# Substitutions in a minibinder against a LysR substrate-binding domain

A phenylalanine on one helix of the target lies where a tyrosine, a valine and a leucine of the binder converge. The target is a LysR substrate-binding domain-containing protein from Hyphomicrobiales, and the binder is a 70-residue minibinder. All structures and binding effects described here are computed predictions, and none is measured.

Target sequence: MCGARVMPPPGRAKGYCDGIAARIGSIRIVVCGSPSYLEARGRPQHLADLADHDCVTIDDRVSPSIWRFVRGGRAKIAPIKSRLCVNTSEAAVLAAIAGAGLTRVMSYKMDAAKQAGTLAIVLDNFEPEPLPVHIVYSPRKPVPMKLRAFVNWMTPRLKTRLALD

Starting binder: MTDEERERFEARRRARRAARELLDLLRDVEERGGRADEYRLREPGADPRQAAVEVTDPDGDPLLHVVMPI

Folding the sequences together gives this model.
């Protein structure tokens, strides 16, 4: 069996055009900050308000620091003031909880903090379209037992994890 | 570095970060479900248009990818 087709081609699920793709969820990209930070600095209501905020960025080595949003169905880029640059989304969430500023992460990274009341989502009206997540595999006969087992086990659990947004 | 080269570099960086986060998500699901050692999860490198995680069995035989367009 040749494995050369397991490399992702330039398209998404279409990039495995000889393969099977199943959509298993989607992930929001959210902006959040601690209640204490938001009380002290105000809650941003529009993208332009980001100019007056401090942000925690992740692995941001490109100048200027920017965040991508959608307004009225159109892509928007907001320059942001990076007060702190960290290496992981986990560190960004911890810094935001501590009041260092706003951060932008995949929603599942902050959902526990949201539930605990230590982070609040802001600018939700400007969120980009959620990122779809797919399982992709080559058609085979018979379908390998371990492949079937992974799909059957992971799919419902991943859907549940992402639905708890 | 040209503007085009700079944009390609940054697209690859974004794809790598997204793939790492997708990998972390899948591992979090495995931990919560109490499943270990039945599968190996790897970042196969970055296509700048999508994040991908390769899933293999313990012997390294490929099974599938989990992908997220970015």
């Amino acid at each position: 069996m040749c494995g050369a087709r397991v490399m992702p081609p330039p398209g998404r699920a279409k990039g495995y055009c000889d393969g099977i793709a199943a959509r298993i969820g989607s992930i929001r990209i959210v902006v959040c900050g601690s209640p204490s930070y938001l009380e002290a600095r105000g809650r941003p209501q529009h993208l332009a308000d980001l100019a007056d905020h401090d942000c925690v960025t992740i692995d941001d080595r490109v100048s200027p620091s920017i965040w991508r949003f959608v307004r009225g169905g159109r892509a928007k880029i907001a320059p942001i003031k990076s007060r702190l640059c960290v290496n992981t989304s986990e560190a960004a969430v911890l810094a935001a909880i501590a009041g260092a500023g706003l951060t932008r992460v995949m929603s599942y990274k902050m959902d526990a903090a949201k539930q605990a009341g230590t982070l609040a989502i802001v600018l939700d009206n400007f969120e980009p379209e959620p990122l779809p997540v797919h399982i992709v595999y080559s058609p085979r006969k018979p379908v390998p037992m371990k492949l079937r087992a992974f799909v059957n086990w992971m799919t419902p659990r991943l859907k549940t994890r992402l639905a708890l947004d | 570095m040209t503007d085009e080269e700079r944009e390609r570099f940054e697209a690859r960086r974004r794809a790598r970060r997204a793939a790492r986060e997708l990998l972390d998500l899948l591992r979090d699901v495995e931990e919560r479900g109490g499943r270990a050692d039945e599968y190996r999860l790897r970042e196969p490198g970055a296509d700048p248009r999508q994040a991908a995680v390769e899933v293999t069995d313990p012997d390294g035989d490929p099974l599938l990818h989990v992908v997220m367009p970015i």

In the starting model, the binder's first helix runs from target Asp59 past Tyr108 to Met154, Leu158 and Arg161. Its third strand pairs with the target strand at His134 and Val136, near the phenylalanine, Phe150. Each step alters the current lead, initially the starting binder.

Step 1. With Arg13Leu, Glu38Met and Gln50Tyr, the predicted binding outlook is strongly negative. Binder Arg13, in the first helix, forms a salt bridge and a hydrogen bond with target Asp59, neither of which a leucine side chain can supply. The other two positions make no consistent target contact. The variant has no reliable bound pose, and the loss cannot be assigned to one substitution.

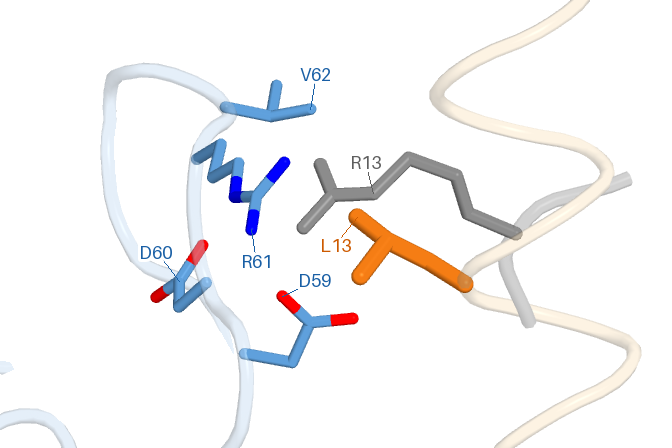
Arg13Leu overlaid on the earlier pose near target Asp59, Asp60, Arg61 and Val62, with the old side chain gray, the new one orange and target residues blue. In every panel, a dashed line is a polar contact in that particular model; the description keeps to bonds found in a majority of the models.

Step 2. The Leu64Glu variant is predicted to bind far less tightly than the current lead. Binder Leu64, on the third strand, rests against target Ile135, Tyr137, Leu147 and Phe150. With glutamate, no dependable pose emerges, probably because burying a charge among these hydrophobic side chains is costly.

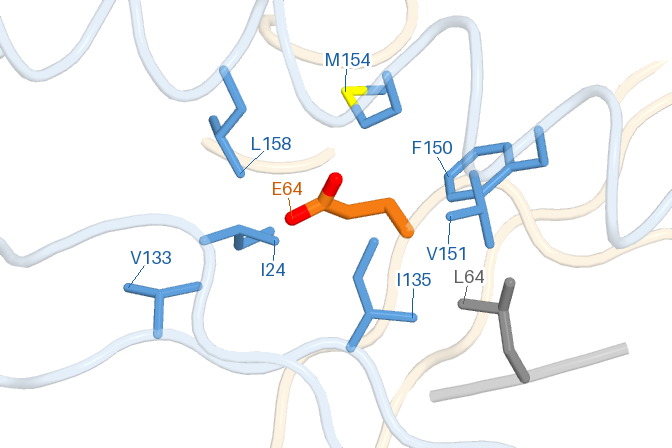
Leu64Glu overlaid on the earlier pose beside target Ile135, Phe150, Val151 and Met154.

Step 3. For the Arg35Asn, Leu63Ile and Leu64Tyr mutant, predicted binding is greatly diminished. Binder Tyr64 keeps the leucine's partners and adds target Val151, while Ile63 exchanges target Lys146 for Phe150. In a binder loop, Asn35 gives up the arginine's packing on target Trp153. Binder Glu30 gains contacts, but Leu26 loses target Met154 and Asp57 loses target Lys146. The larger ring may crowd the site, although its effect is not isolated.

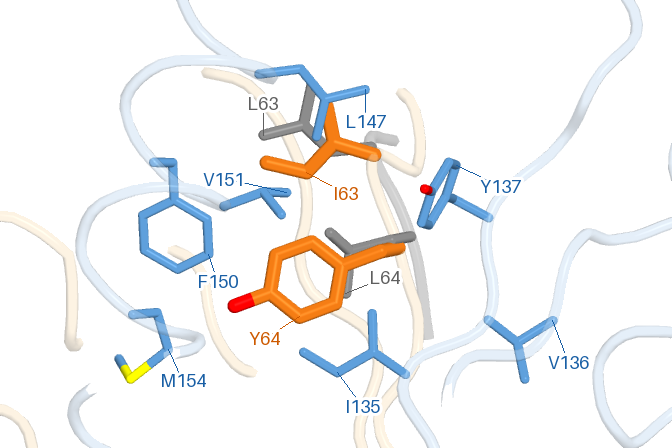
Leu64Tyr and Leu63Ile with target Ile135, Tyr137, Leu147, Phe150 and Val151.

Step 4. Together, Glu21Tyr, Arg35Gly and Pro69Arg are predicted to destabilize the complex. Binder Tyr21 retains the glutamate's contacts with target Met106 and Tyr108. Arg69, ending the third strand, gains a backbone hydrogen bond to target Pro132 but loses contact with target Arg12. The pose shifts, and Gly35 cannot pack on target Trp153. That lost packing recurs from step 3 and may contribute to both results.

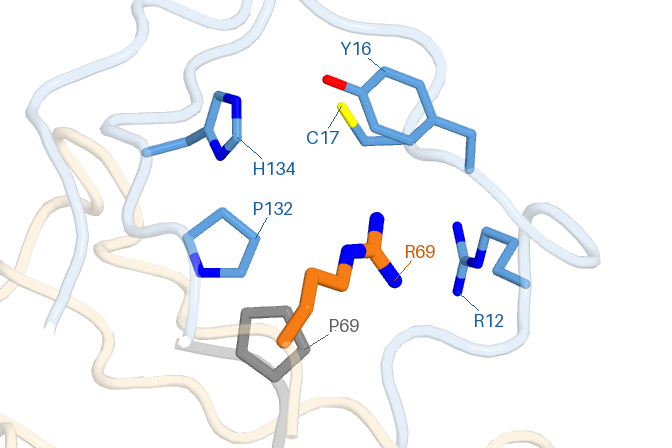
Pro69Arg with target Arg12, Pro132 and His134.

Step 5. With Arg13His, Leu25Trp and His65Ala, modelled binding comes out much weaker than for the current lead. No credible pose remains. Binder Leu25, in the first helix, fits against target Tyr108, Leu158 and Leu162, where tryptophan may be too bulky. Binder His65 pairs with target Val136 through its backbone, which alanine could also do, while histidine at 13 is unlikely to preserve the salt bridge to target Asp59.

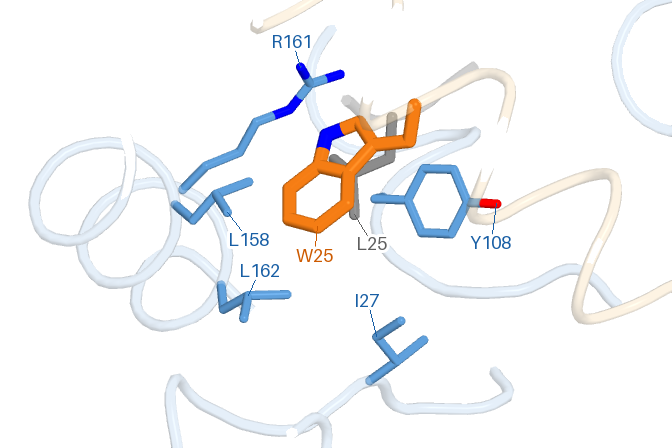
Leu25Trp with target Tyr108, Leu158, Arg161 and Leu162.

Step 6. The binder with Val29Ile is expected to bind more avidly than the current lead, and it becomes the new lead. Binder Val29, late in the first helix, packs against target Met154, Arg157, Leu158 and Arg161. Isoleucine keeps the first three and trades Arg161 for Trp153, so its extra carbon probably covers this nonpolar patch more fully. Binder Phe9 also picks up target Val62, and binder Ile70 reaches target Leu131.

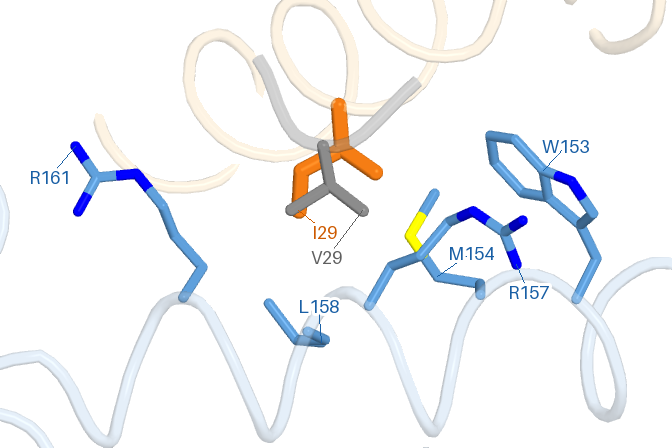
Val29Ile with target Trp153, Met154, Arg157, Leu158 and Arg161.

Step 7. For Leu41Pro, the computed binding outlook is sharply unfavorable. Binder Leu41 lies on the first strand and has no persistent target contact, yet the variant lacks a reliable pose. Proline removes a backbone hydrogen-bond donor and restricts the chain, so it plausibly disrupts the binder's own sheet.

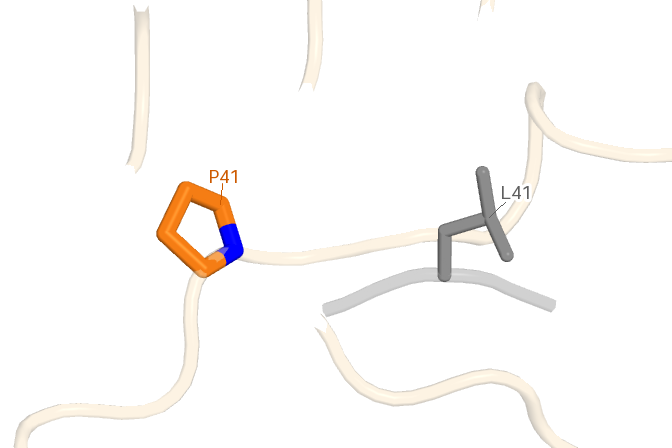
Leu41Pro overlaid on the earlier pose, with no target residue near enough to draw.

Step 8. The variant carrying Arg13Met, Ile29Glu and Ile70Leu is predicted to bind about as tightly as the current lead, which is retained. Binder Glu29 keeps target Met154 and replaces the remaining packing with salt bridges to target Arg157 and Arg161, which may compensate. Binder Met13 trades hydrogen bonds to target Asp59 and Ser63 for packing on target Val62, and terminal Leu70 still meets target Leu131. Binder Glu30 and Tyr39 gain target Trp153. Arginine at 13 thus appears dispensable in this combination.

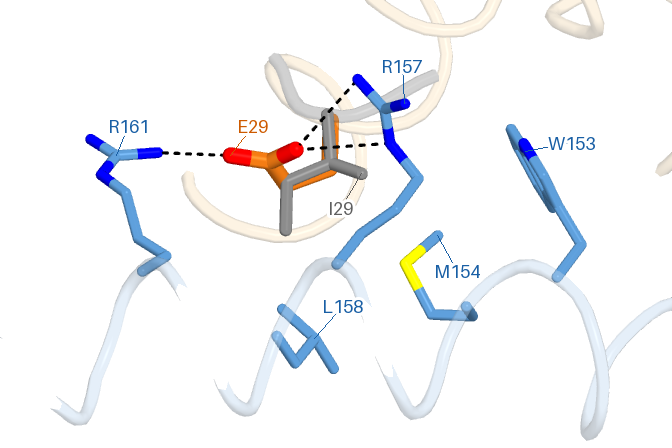
Ile29Glu with target Trp153, Met154, Arg157 and Arg161.

Step 9. In the Leu64Ala mutant, predicted binding is essentially preserved, and the lead is unchanged. Alanine only grazes target Ile135, Val136, Tyr137 and Leu147. Binder Tyr39 loses its hydrogen bond to the target Phe150 backbone, and binder Ile70 leaves target Leu131. Read with step 2, this suggests that position 64 tolerates lost packing much better than a buried charge.

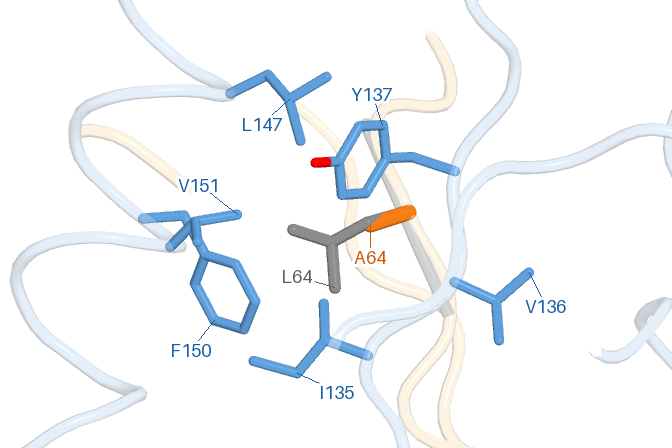
Leu64Ala with target Ile135, Val136, Tyr137 and Leu147.

Step 10. Val55Ile is predicted to destabilize the complex severely. Both side chains, on the binder's second strand, pack against target Phe150. Binder Arg35 gains contact with that ring, but Tyr39 loses its hydrogen bond to the Phe150 backbone, and binder Asp57 and Leu63 both lose target Lys146. The added carbon, helpful at position 29, may here wedge a close-fitting region apart.

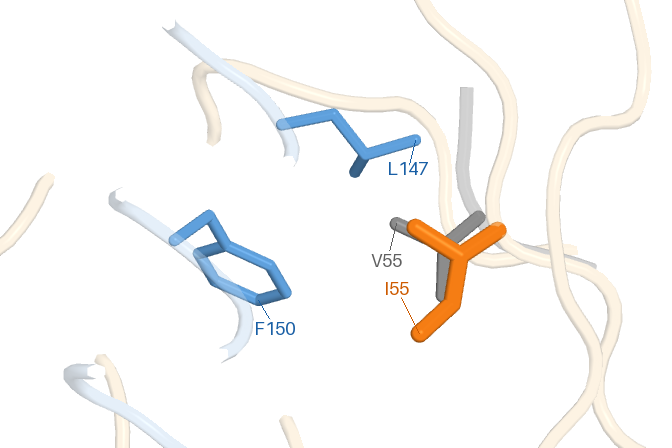
Val55Ile with target Leu147 and Phe150.

Step 11. With Glu21Gln, Gly33Trp and Val66Lys, predicted binding falls far below that of the current lead. No trustworthy pose is found. In the lead, binder Glu21 hydrogen-bonds to target Ser89 and forms a salt bridge with target Lys109, which neutral glutamine cannot keep. Tryptophan adds bulk where binder Gly33 skims target Trp153, and binder Lys66 brings charge near target Val133, Ile135 and Leu158. Any of these could be responsible.

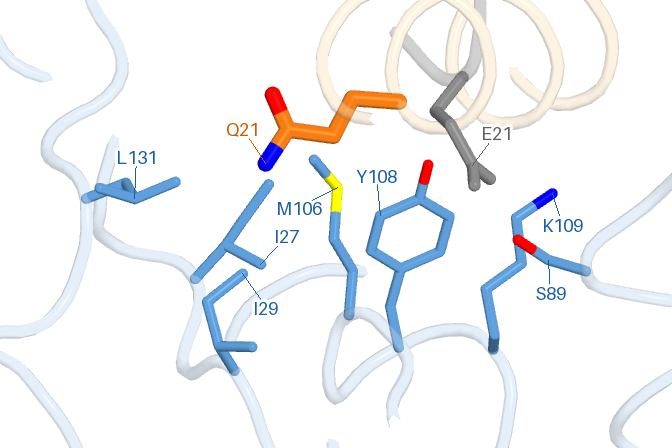
Glu21Gln overlaid on the earlier pose near target Ser89, Met106, Tyr108 and Lys109.

Step 12. The binder with Ala18Val, Leu25Ile and Leu64Asp is expected to bind far less avidly than the current lead. Its bound position is unresolved. Aspartate at 64 repeats the acidic change of step 2, making it a likely contributor. The other substitutions put β-branched side chains into the binder helix, where Ala18 lightly contacts target Met106 and Leu25 packs against target Tyr108, Leu158 and Arg161.

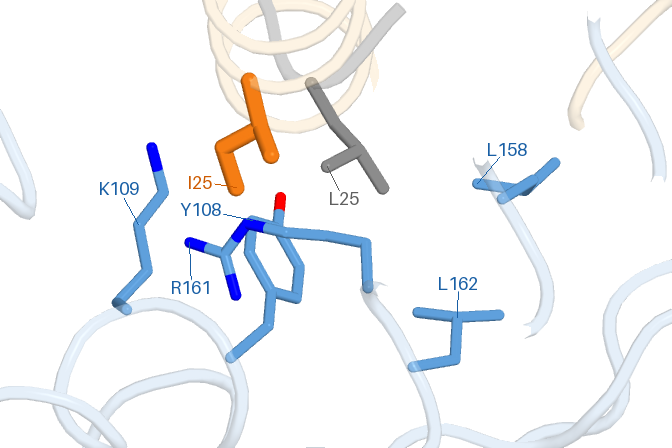
Leu25Ile overlaid on the earlier pose near target Tyr108, Leu158, Arg161 and Leu162.

Step 13. With Leu25His, Leu26Val and Leu63Phe, the modelled binding outlook is very poor. The variant yields no dependable pose. Three binder leucines change at once: Leu25 against target Tyr108, Leu26 against target Met154 and Leu158, and Leu63 against target Lys146 and Leu147. The replacements are respectively more polar, shorter and bulkier, so each could spoil the fit.

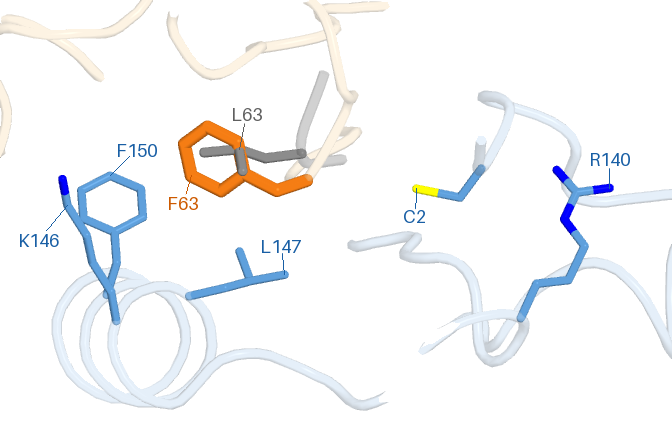
Leu63Phe with target Arg140, Lys146, Leu147 and Phe150.

Step 14. The variant with Glu21Asp, Arg49Asp and Pro69Glu is predicted to bind roughly as tightly as the current lead and is not carried forward. Binder Asp21 loses target Met106 but keeps its bonds to target Ser89, Tyr108 and Lys109, suggesting that a shorter acid serves. Binder Glu69 adds a backbone hydrogen bond to target Pro132. New salt bridges join binder Arg13 to target Asp60 and binder Asp24 to target Lys109. Possibly offsetting these gains, binder positions 49 and 70 lose target Pro10 and Leu131, respectively.

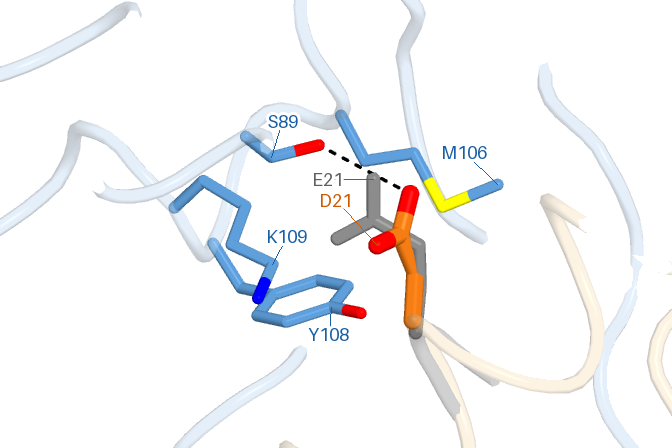
Glu21Asp with target Ser89, Met106, Tyr108 and Lys109.

Step 15. In the Gly33Leu mutant, computed binding is heavily diminished. Binder Gly33, at the end of the first helix, only brushes target Trp153, whereas leucine packs against target Trp153 and Arg157. Binder Phe9 loses target Val62, but the contacts do not explain so large a drop. Glycine may permit a backbone turn that larger residues disfavor, which would also fit step 11.

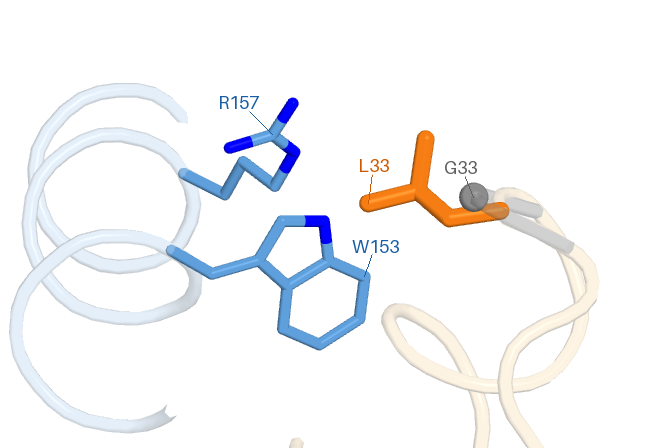
Gly33Leu with target Trp153 and Arg157.

Step 16. Jointly, Ala52Val, Pro62Val and Pro69Thr are predicted to stabilize the complex, and this variant becomes the lead. Binder Thr69 keeps its packing on target Pro132 and adds a backbone hydrogen bond that proline cannot donate. The same bond forms in steps 4 and 14 without a net gain, so it cannot simply take the credit. Binder Val62 retains a backbone bond to target Arg140, and Val52 makes no lasting target contact. Binder Asp61 gains a salt bridge to target Arg140 and Ile29 reaches target Arg161, while binder Leu64 and Ile70 lose target Leu147 and Leu131, respectively.

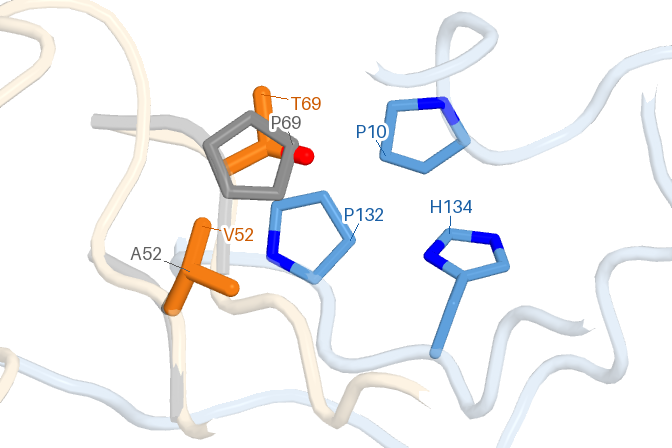
Pro69Thr and Ala52Val with target Pro10, Pro132 and His134.

Step 17. With Glu54Arg, predicted binding comes out far weaker than for the current lead. Neither side chain at this second-strand position contacts the target consistently. Binder Leu64 gains target Tyr137, but binder Asp61 and Val62 lose their links to target Arg140, and binder Arg17 loses a hydrogen bond to target Asp59. The charge reversal probably acts indirectly, perhaps by rearranging the binder's nearby loop.

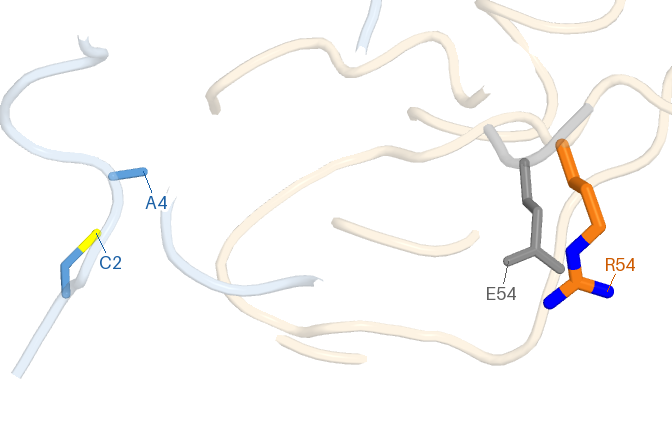
Glu54Arg with target Cys2 and Ala4.

The best design is the step 16 variant, carrying Val29Ile, Ala52Val, Pro62Val and Pro69Thr. It has a confidently modelled interface and is predicted to bind far better than the starting binder.

Final binder: MTDEERERFEARRRARRAARELLDLLRDIEERGGRADEYRLREPGADPRQAVVEVTDPDGDVLLHVVMTI

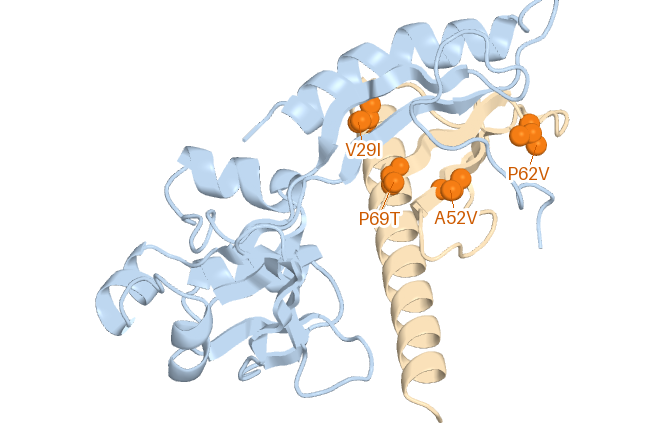
The final complex, with the target pale blue, the binder pale orange and side chains that differ from the start as orange spheres.

The predictions favor a binder that pairs its backbone at positions 65, 67 and 69 with target Val136, His134 and Pro132, while laying hydrophobic helix residues against target Tyr108, Trp153, Met154 and Leu158. The best design uses leucine at binder positions 25 and 26 and isoleucine at 29, although glutamate at 29 is tolerated in one combination. Around target Phe150 and Lys146, the favored arrangement is binder Tyr39, Val55 and Leu63, with leucine or alanine at 64. Acidic binder residues at 21, 28 and 61 complement target Lys109, Arg161 and Arg140.

The predictions disfavor an acid at binder position 64, extra bulk at 33 or 55, proline at 41 and arginine at 54. They also suggest that added contact can accompany weaker binding, and that positions away from the target still matter.